Designing a minibinder against an Aquisalinus pyrophosphokinase

The starting design is a helical minibinder of 78 residues, set against 2-amino-4-hydroxy-6-hydroxymethyldihydropteridine pyrophosphokinase, a folate-pathway enzyme, from Aquisalinus. Every structure and binding outcome here is a computed prediction, with no experimental measurement behind it.

Target sequence: MIIIALGSNKSFCGQPPGEIIVKAMNALADFGTGQKRSGLYLSPAWPDPSEPPYVNAVTAFDQSHHTPEEMLAALHTIEDGFGRERAYRQNPSLRYAPRTLDLDLIAFHGERRANGPNGLHLPHPALSRRDFVLLPLQDIVPSWQHPESSLSVDEMISALPQVTATRI

Starting binder sequence: SIEEQDARLRERLREMFHAVDDELNRPRPDLDRIDRMLEDIKALLRQMHDPEYAALVRGQIRRAELLVAYDRRMQAAQ

Modelled complex:
Amino acid sequence: MIIIALGSNKSFCGQPPGEIIVKAMNALADFGTGQKRSGLYLSPAWPDPSEPPYVNAVTAFDQSHHTPEEMLAALHTIEDGFGRERAYRQNPSLRYAPRTLDLDLIAFHGERRANGPNGLHLPHPALSRRDFVLLPLQDIVPSWQHPESSLSVDEMISALPQVTATRI
Amino acid sequence: SIEEQDARLRERLREMFHAVDDELNRPRPDLDRIDRMLEDIKALLRQMHDPEYAALVRGQIRRAELLVAYDRRMQAAQ
């Protein structure tokens, strides 16, 4: 399974975060075969509690013609198309502003990357702590196992210290 | 003024929490460093005058502490 997490807490061109997530899933449709799409989840802002809440989702593919590195580059291109601002290069205080779209490559089959080309990390080092990834993933690929720990999605959810994400 | 002091504290706390999150997102987080950053956050929070914001930050501290405890369990099981 190839697993991509989606998140948004800022509107873009009059589109609320939920609409942005659905459109991003549509833009991803040609990236692989057998696409599965989770429902939408609402999660509290983290780490800054004063930011708007996130809408989160997960999509998954059986296979892709992309390499993991090509996939990461294509995800960044999609983010840019949804107005992902990178103004923090000119003003560091904006580094943590709300974001129109975040796309994270969570897993690419059993492939592992530690400081790979372009800084790619696979599987995503924080995936087992993120209820806003694990809950949507449970909806669509409940049998998935973490490539390093061999834990199932259900086992990773059961180990979470706190669950704050809720299905919309 | 009190409002200006709180505004500066909010910005500093935001930066410190993002540093905590950046460390948590590393493949092998330095959990002792995170604990030290959380103690620094608690110390700064004592200067905050806005009680509603302070309550939100206390919630985020507890969440970060739970994530650190989770990571310690996972590292010990390795």

The binder presents its first and third helices to a surface made mostly of loops. Its Phe17, His18, Asp21, Leu56, Gln60, Arg63 and Leu67 gather around the target's Trp46, Pro47 and Pro49, while its Leu66, Tyr70 and Arg73 meet the stretch from Ala159 to Gln162. Salt bridges join binder Arg14, Asp22 and Asp71 to target Asp48, Arg95 and Arg129, respectively. Each round makes substitutions in the best binder so far, called the parent sequence.

Round 1. The complex formed with the binder bearing R33L+Q60A+L67M is predicted to be tighter than with the parent sequence, here the starting design. In helix 3, Gln60 hydrogen-bonds to the target backbone at Ala45 and Pro47 and touches Trp46 and Pro49; alanine keeps only Pro49. Met67 lies against target Trp46 and Arg129 as leucine does, and position 33, in helix 2, makes no lasting contact either way. Binder Phe17 now reaches Trp46, so closer nonpolar packing may offset the lost hydrogen bonds. No single substitution can be credited, and all three are carried forward.

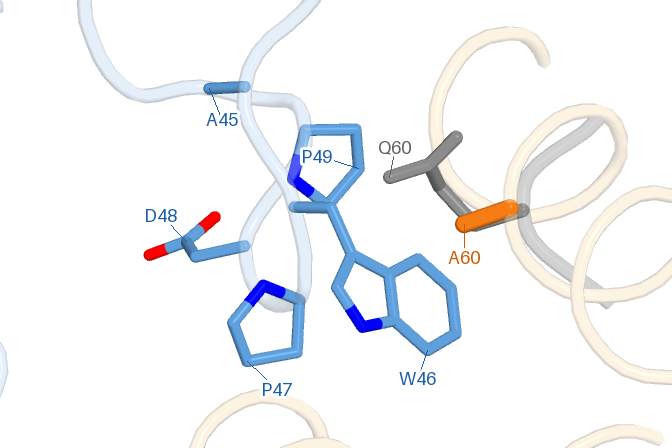
Q60A beside target Ala45 to Pro49, with the old side chain in gray, the new one in orange and target residues in blue. Here and below, any dashes link polar atoms that lie close in one sampled model; the text follows the consensus of the predictions, so the two can differ.

Round 2. E15D+L56M+Y70W is likely detrimental to binding, relative to the parent sequence. Position 15 only grazes target Tyr96 with either acid, and Met56 keeps leucine's contacts with Pro49 and Ser50. Trp70 trades side-on contact with target Ala159 for a hydrogen bond to its backbone and adds Leu160, while binder Asp71 stops resting against Arg129. The larger ring may disturb its neighbors, but its effect is not isolated. The parent stays.

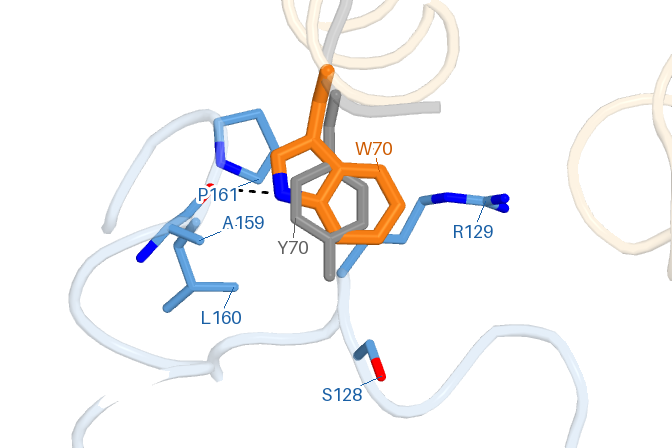
Y70W with target Ser128, Arg129 and Ala159 to Pro161.

Round 3. After D71E, the binder is expected to hold the target more loosely than the parent sequence does. Glutamate preserves the salt bridge from helix 3 to target Arg129, but no longer nestles against that residue, and neither do binder Leu24 and Met67. One extra methylene probably keeps the charge pair at the expense of the fit around it, so Asp71 stays.

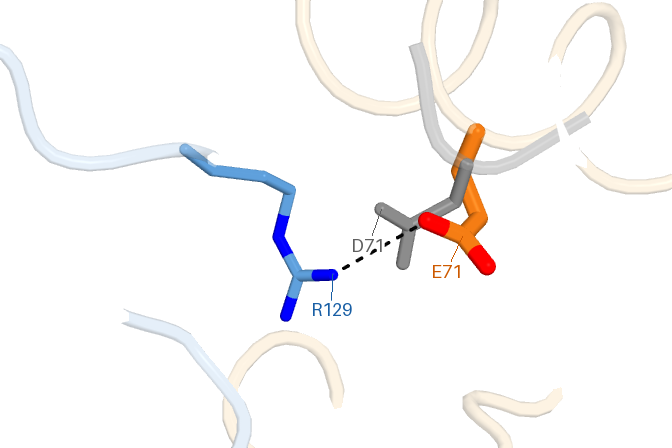
D71E with target Arg129.

Round 4. Carrying H18Q+R63K+A64E, the design is probably a much weaker binder than the parent sequence. Gln18 leaves histidine's place against target Pro47 and Tyr96 for Arg95. Lys63 gives up arginine's contact with Trp46 and hydrogen-bonds to Thr164. Glu64 still touches Trp46 but brings a charge where alanine has a methyl group, and binder Met67 loses that ring. Disruption around Trp46 and Pro47 is a plausible shared cause, and the set is dropped.

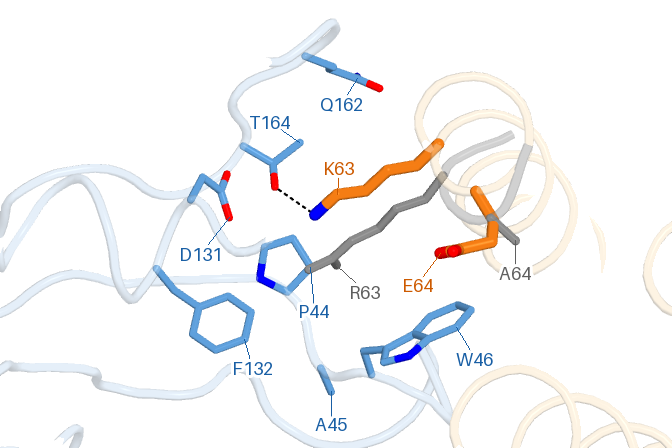
R63K and A64E with target Pro44 to Trp46, Asp131, Phe132, Gln162 and Thr164.

Round 5. If the binder takes on A64G, its engagement with the target will likely be enhanced over the parent sequence. Alanine's methyl group presses against target Trp46, whereas glycine only brushes it, and no new contact explains the gain. Glycine usually costs helix stability, but here it may give the indole ring room to settle against helix 3. Gly64 joins the parent.

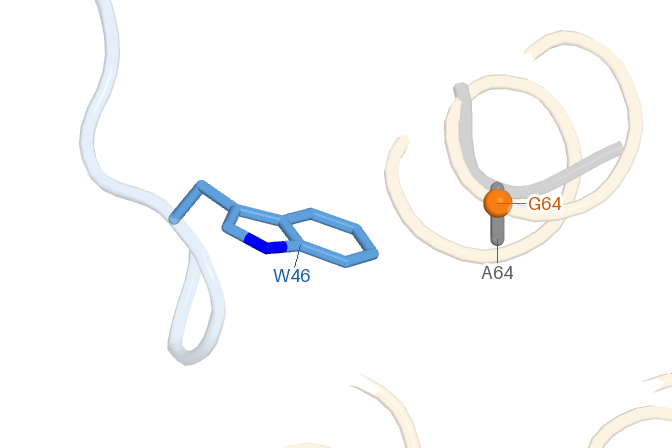
A64G with target Trp46.

Round 6. The complex with the binder bearing D21N is predicted to be looser than with the parent sequence. Both side chains, projecting from helix 1, hydrogen-bond to target Trp46 and touch Trp46 and Pro47, so the contacts do not explain the difference. A charged carboxylate may simply accept that hydrogen bond better than a neutral amide. Asp21 is retained.

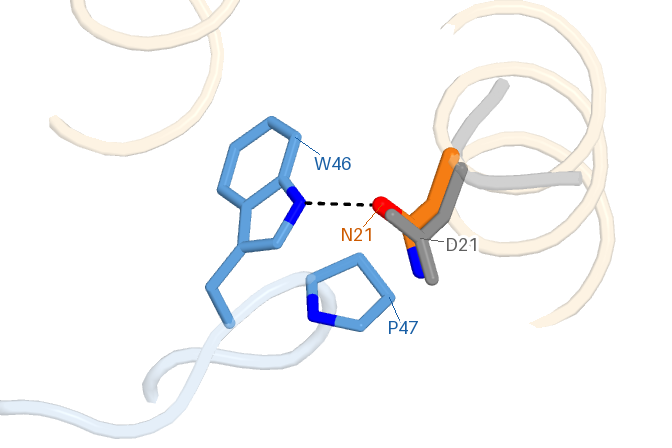
D21N with target Trp46 and Pro47.

Round 7. D22T is likely neutral for binding, relative to the parent sequence. Asp22 in helix 1 forms a salt bridge with target Arg95, while threonine makes no persistent contact. The pair seems to contribute little, as is common when water competes for both charges. With nothing gained, the parent keeps Asp22.

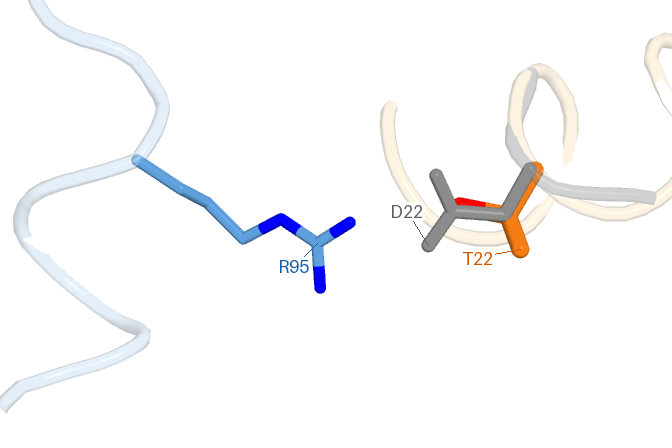
D22T with target Arg95.

Round 8. After L24M, the binder is predicted to grip the target far more loosely than the parent sequence does. The backbone hydrogen bond to target Arg129 survives, but methionine loses leucine's packing against that residue, and binder Asp21 sits less closely against Trp46. Branched leucine apparently fills this spot at the end of helix 1 better than a flexible, linear chain, and it stays.

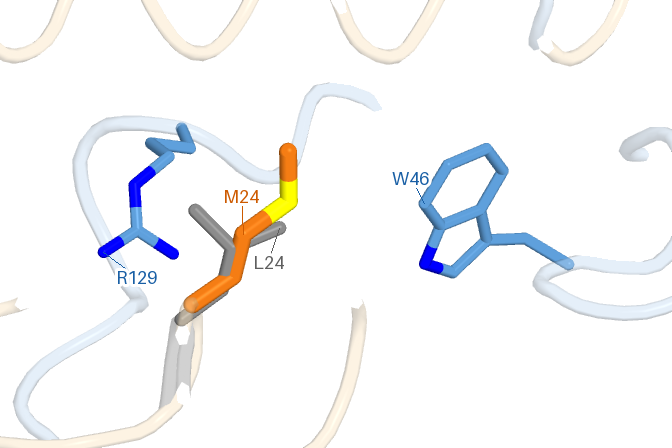
L24M with target Trp46 and Arg129.

Round 9. Carrying R63E, the design is probably a far weaker binder than the parent sequence. Glutamate still touches target Trp46, but helix 1 changes its contacts: Asp21 swaps its hydrogen bond from Trp46 to Tyr96, and His18 loses Pro47. Arginine's flat, positive group generally suits an aromatic ring, and reversing the charge may unsettle the whole arrangement around Trp46. The substitution is discarded.

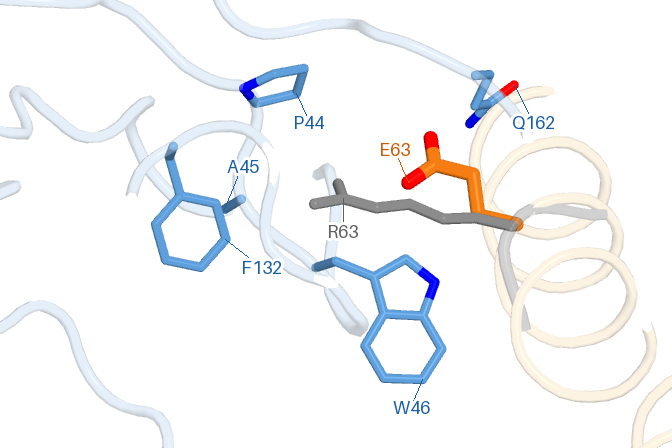
R63E with target Pro44 to Trp46, Phe132 and Gln162.

Round 10. If the binder takes on R14Q+P27Y+L56A, its engagement will likely be severely impaired compared with the parent sequence. Gln14 replaces the salt bridge to target Asp48 with a hydrogen bond. In the binder's loop, Pro27 rests on target His121, whereas tyrosine only skims His121, Pro125 and Glu148. Ala56 keeps Pro49 but loses Ser50, and binder Phe17, His18 and Asp21 also shed contacts with Trp46 or Pro47. The blame cannot be divided, and none of the substitutions is kept.

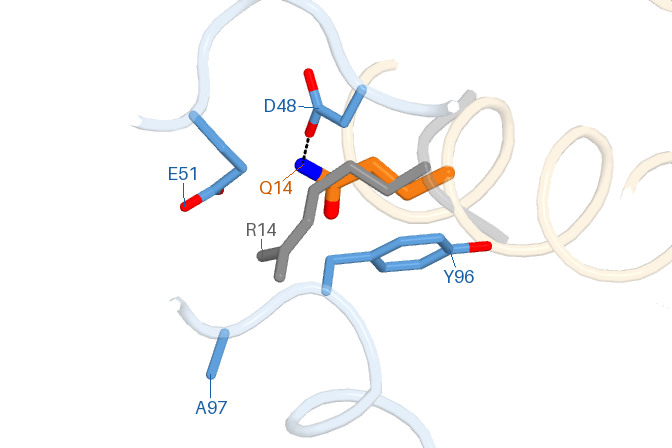
R14Q with target Asp48, Glu51, Tyr96 and Ala97.

Round 11. The complex with the binder bearing H18A is expected to be looser than with the parent sequence. Alanine touches target Arg95 and Tyr96 but loses histidine's contact with Pro47, and binder Asp21 no longer lies against Trp46. As with Gln18 earlier, taking away the ring takes away the proline contact, which suggests that a flat side chain suits this position. His18 remains.

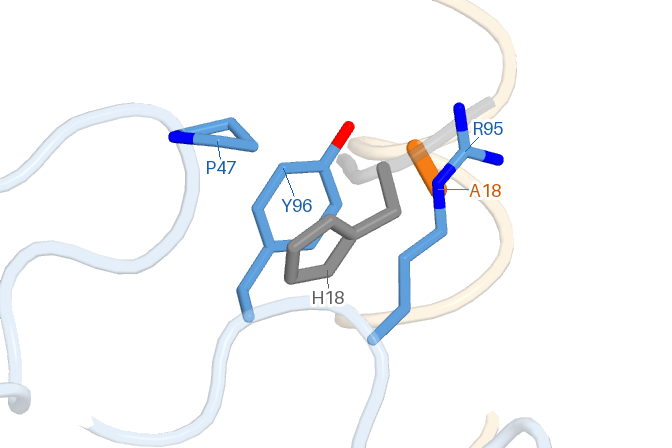
H18A with target Pro47, Arg95 and Tyr96.

Round 12. H18Y+A60F+D71E is likely neutral for binding, relative to the parent sequence. Tyr18 keeps target Pro47 and Tyr96, consistent with a preference for a ring. Phe60 extends alanine's Pro49 contact to Trp46 and Pro47, while binder Phe17 and Asp21 lose packing with Trp46. Glu71 retains the Arg129 salt bridge. Because D71E alone is unfavorable in an earlier parent, the other substitutions may be compensating, but this is untested. The parent is unchanged.

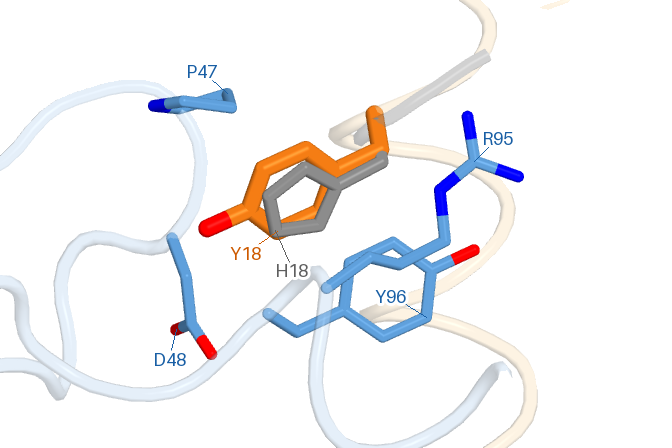
H18Y with target Pro47, Asp48, Arg95 and Tyr96.

Round 13. After Y70H, the binder is predicted to hold the target more tightly than the parent sequence does. Tyrosine lies against target Arg129, Ala159 and Pro161; histidine keeps Pro161 and meets Ser128 and Leu160 instead. Elsewhere, binder Val20 reaches Trp46 and Arg63 hydrogen-bonds to the backbone of Pro44. The smaller ring may let both helices seat better, which would also fit the setback in the round containing Trp70. His70 is carried forward.

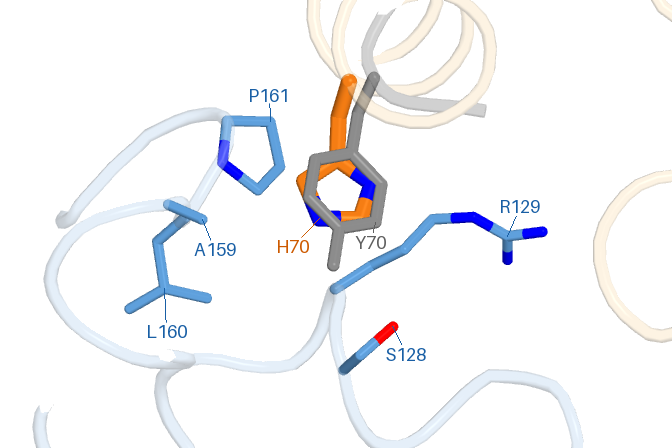
Y70H with target Ser128, Arg129 and Ala159 to Pro161.

Round 14. Carrying F17L, the design probably binds about as well as the parent sequence. Phenylalanine in helix 1 touches target Trp46 and Pro47, and leucine only Pro47. The contacts just gained by binder Val20 and Arg63 disappear, while His70 picks up Ala159. A nonpolar side chain against Pro47 seems sufficient here, but with no improvement Phe17 stays.

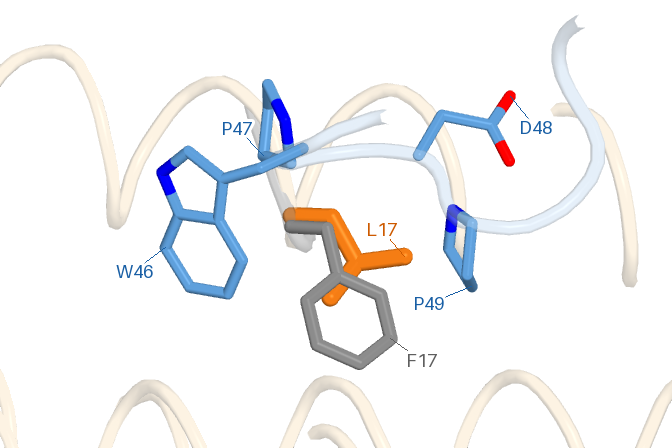
F17L with target Trp46 to Pro49.

Round 15. If the binder takes on A60E, its engagement will likely be impaired compared with the parent sequence. Glutamate adds target Trp46 to alanine's Pro49 contact, but binder Val20 and Asp21 lose packing with Trp46, and His18 loses Pro47. Size alone is an unlikely cause, since the round containing Phe60 is neutral. A carboxylate among these nonpolar rings is the more plausible problem, and Ala60 stays.

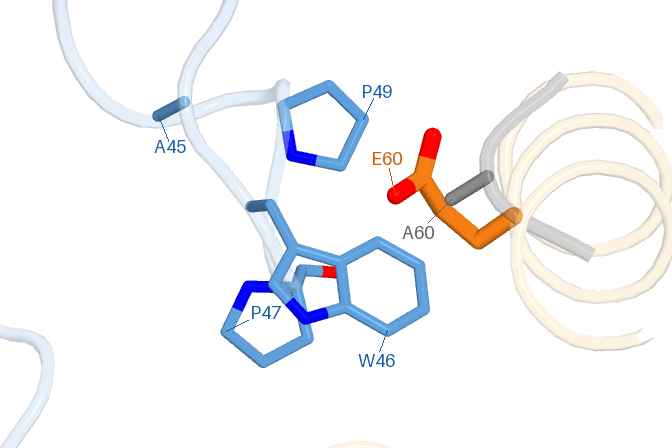
A60E with target Ala45, Trp46, Pro47 and Pro49.

The best design overall comes from round 13 and carries R33L+Q60A+A64G+L67M+Y70H. It is predicted to bind far better than the starting design, and its modelled interface is a confident one.

Final binder sequence: SIEEQDARLRERLREMFHAVDDELNRPRPDLDLIDRMLEDIKALLRQMHDPEYAALVRGAIRRGELMVAHDRRMQAAQ

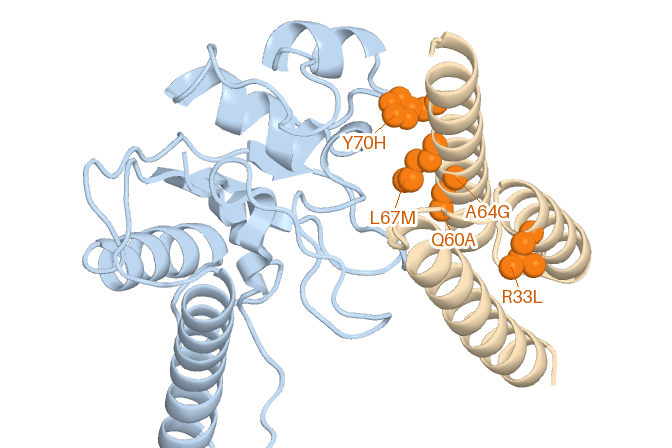
The whole final complex, with the target in pale blue, the binder in pale orange and side chains that differ from the start as orange spheres.

The predictions favor a binder that encloses target Trp46 and its neighboring prolines without crowding them. That means aspartate at binder position 21, arginine at 63, glycine at 64, a ring at 18, a nonpolar side chain at 17 and an uncharged one at 60. Around target Arg129 they favor branched Leu24 and short, acidic Asp71, and beside Leu160 and Pro161 the compact ring of His70. Arg14, Pro27, Leu56 and Met67 belong to the favored interface, though none is tested alone, while the salt bridge from Asp22 appears dispensable. The predictions argue against glutamate at 60 or 63, asparagine at 21, and longer side chains at 24 or 71, even when these look like conservative replacements.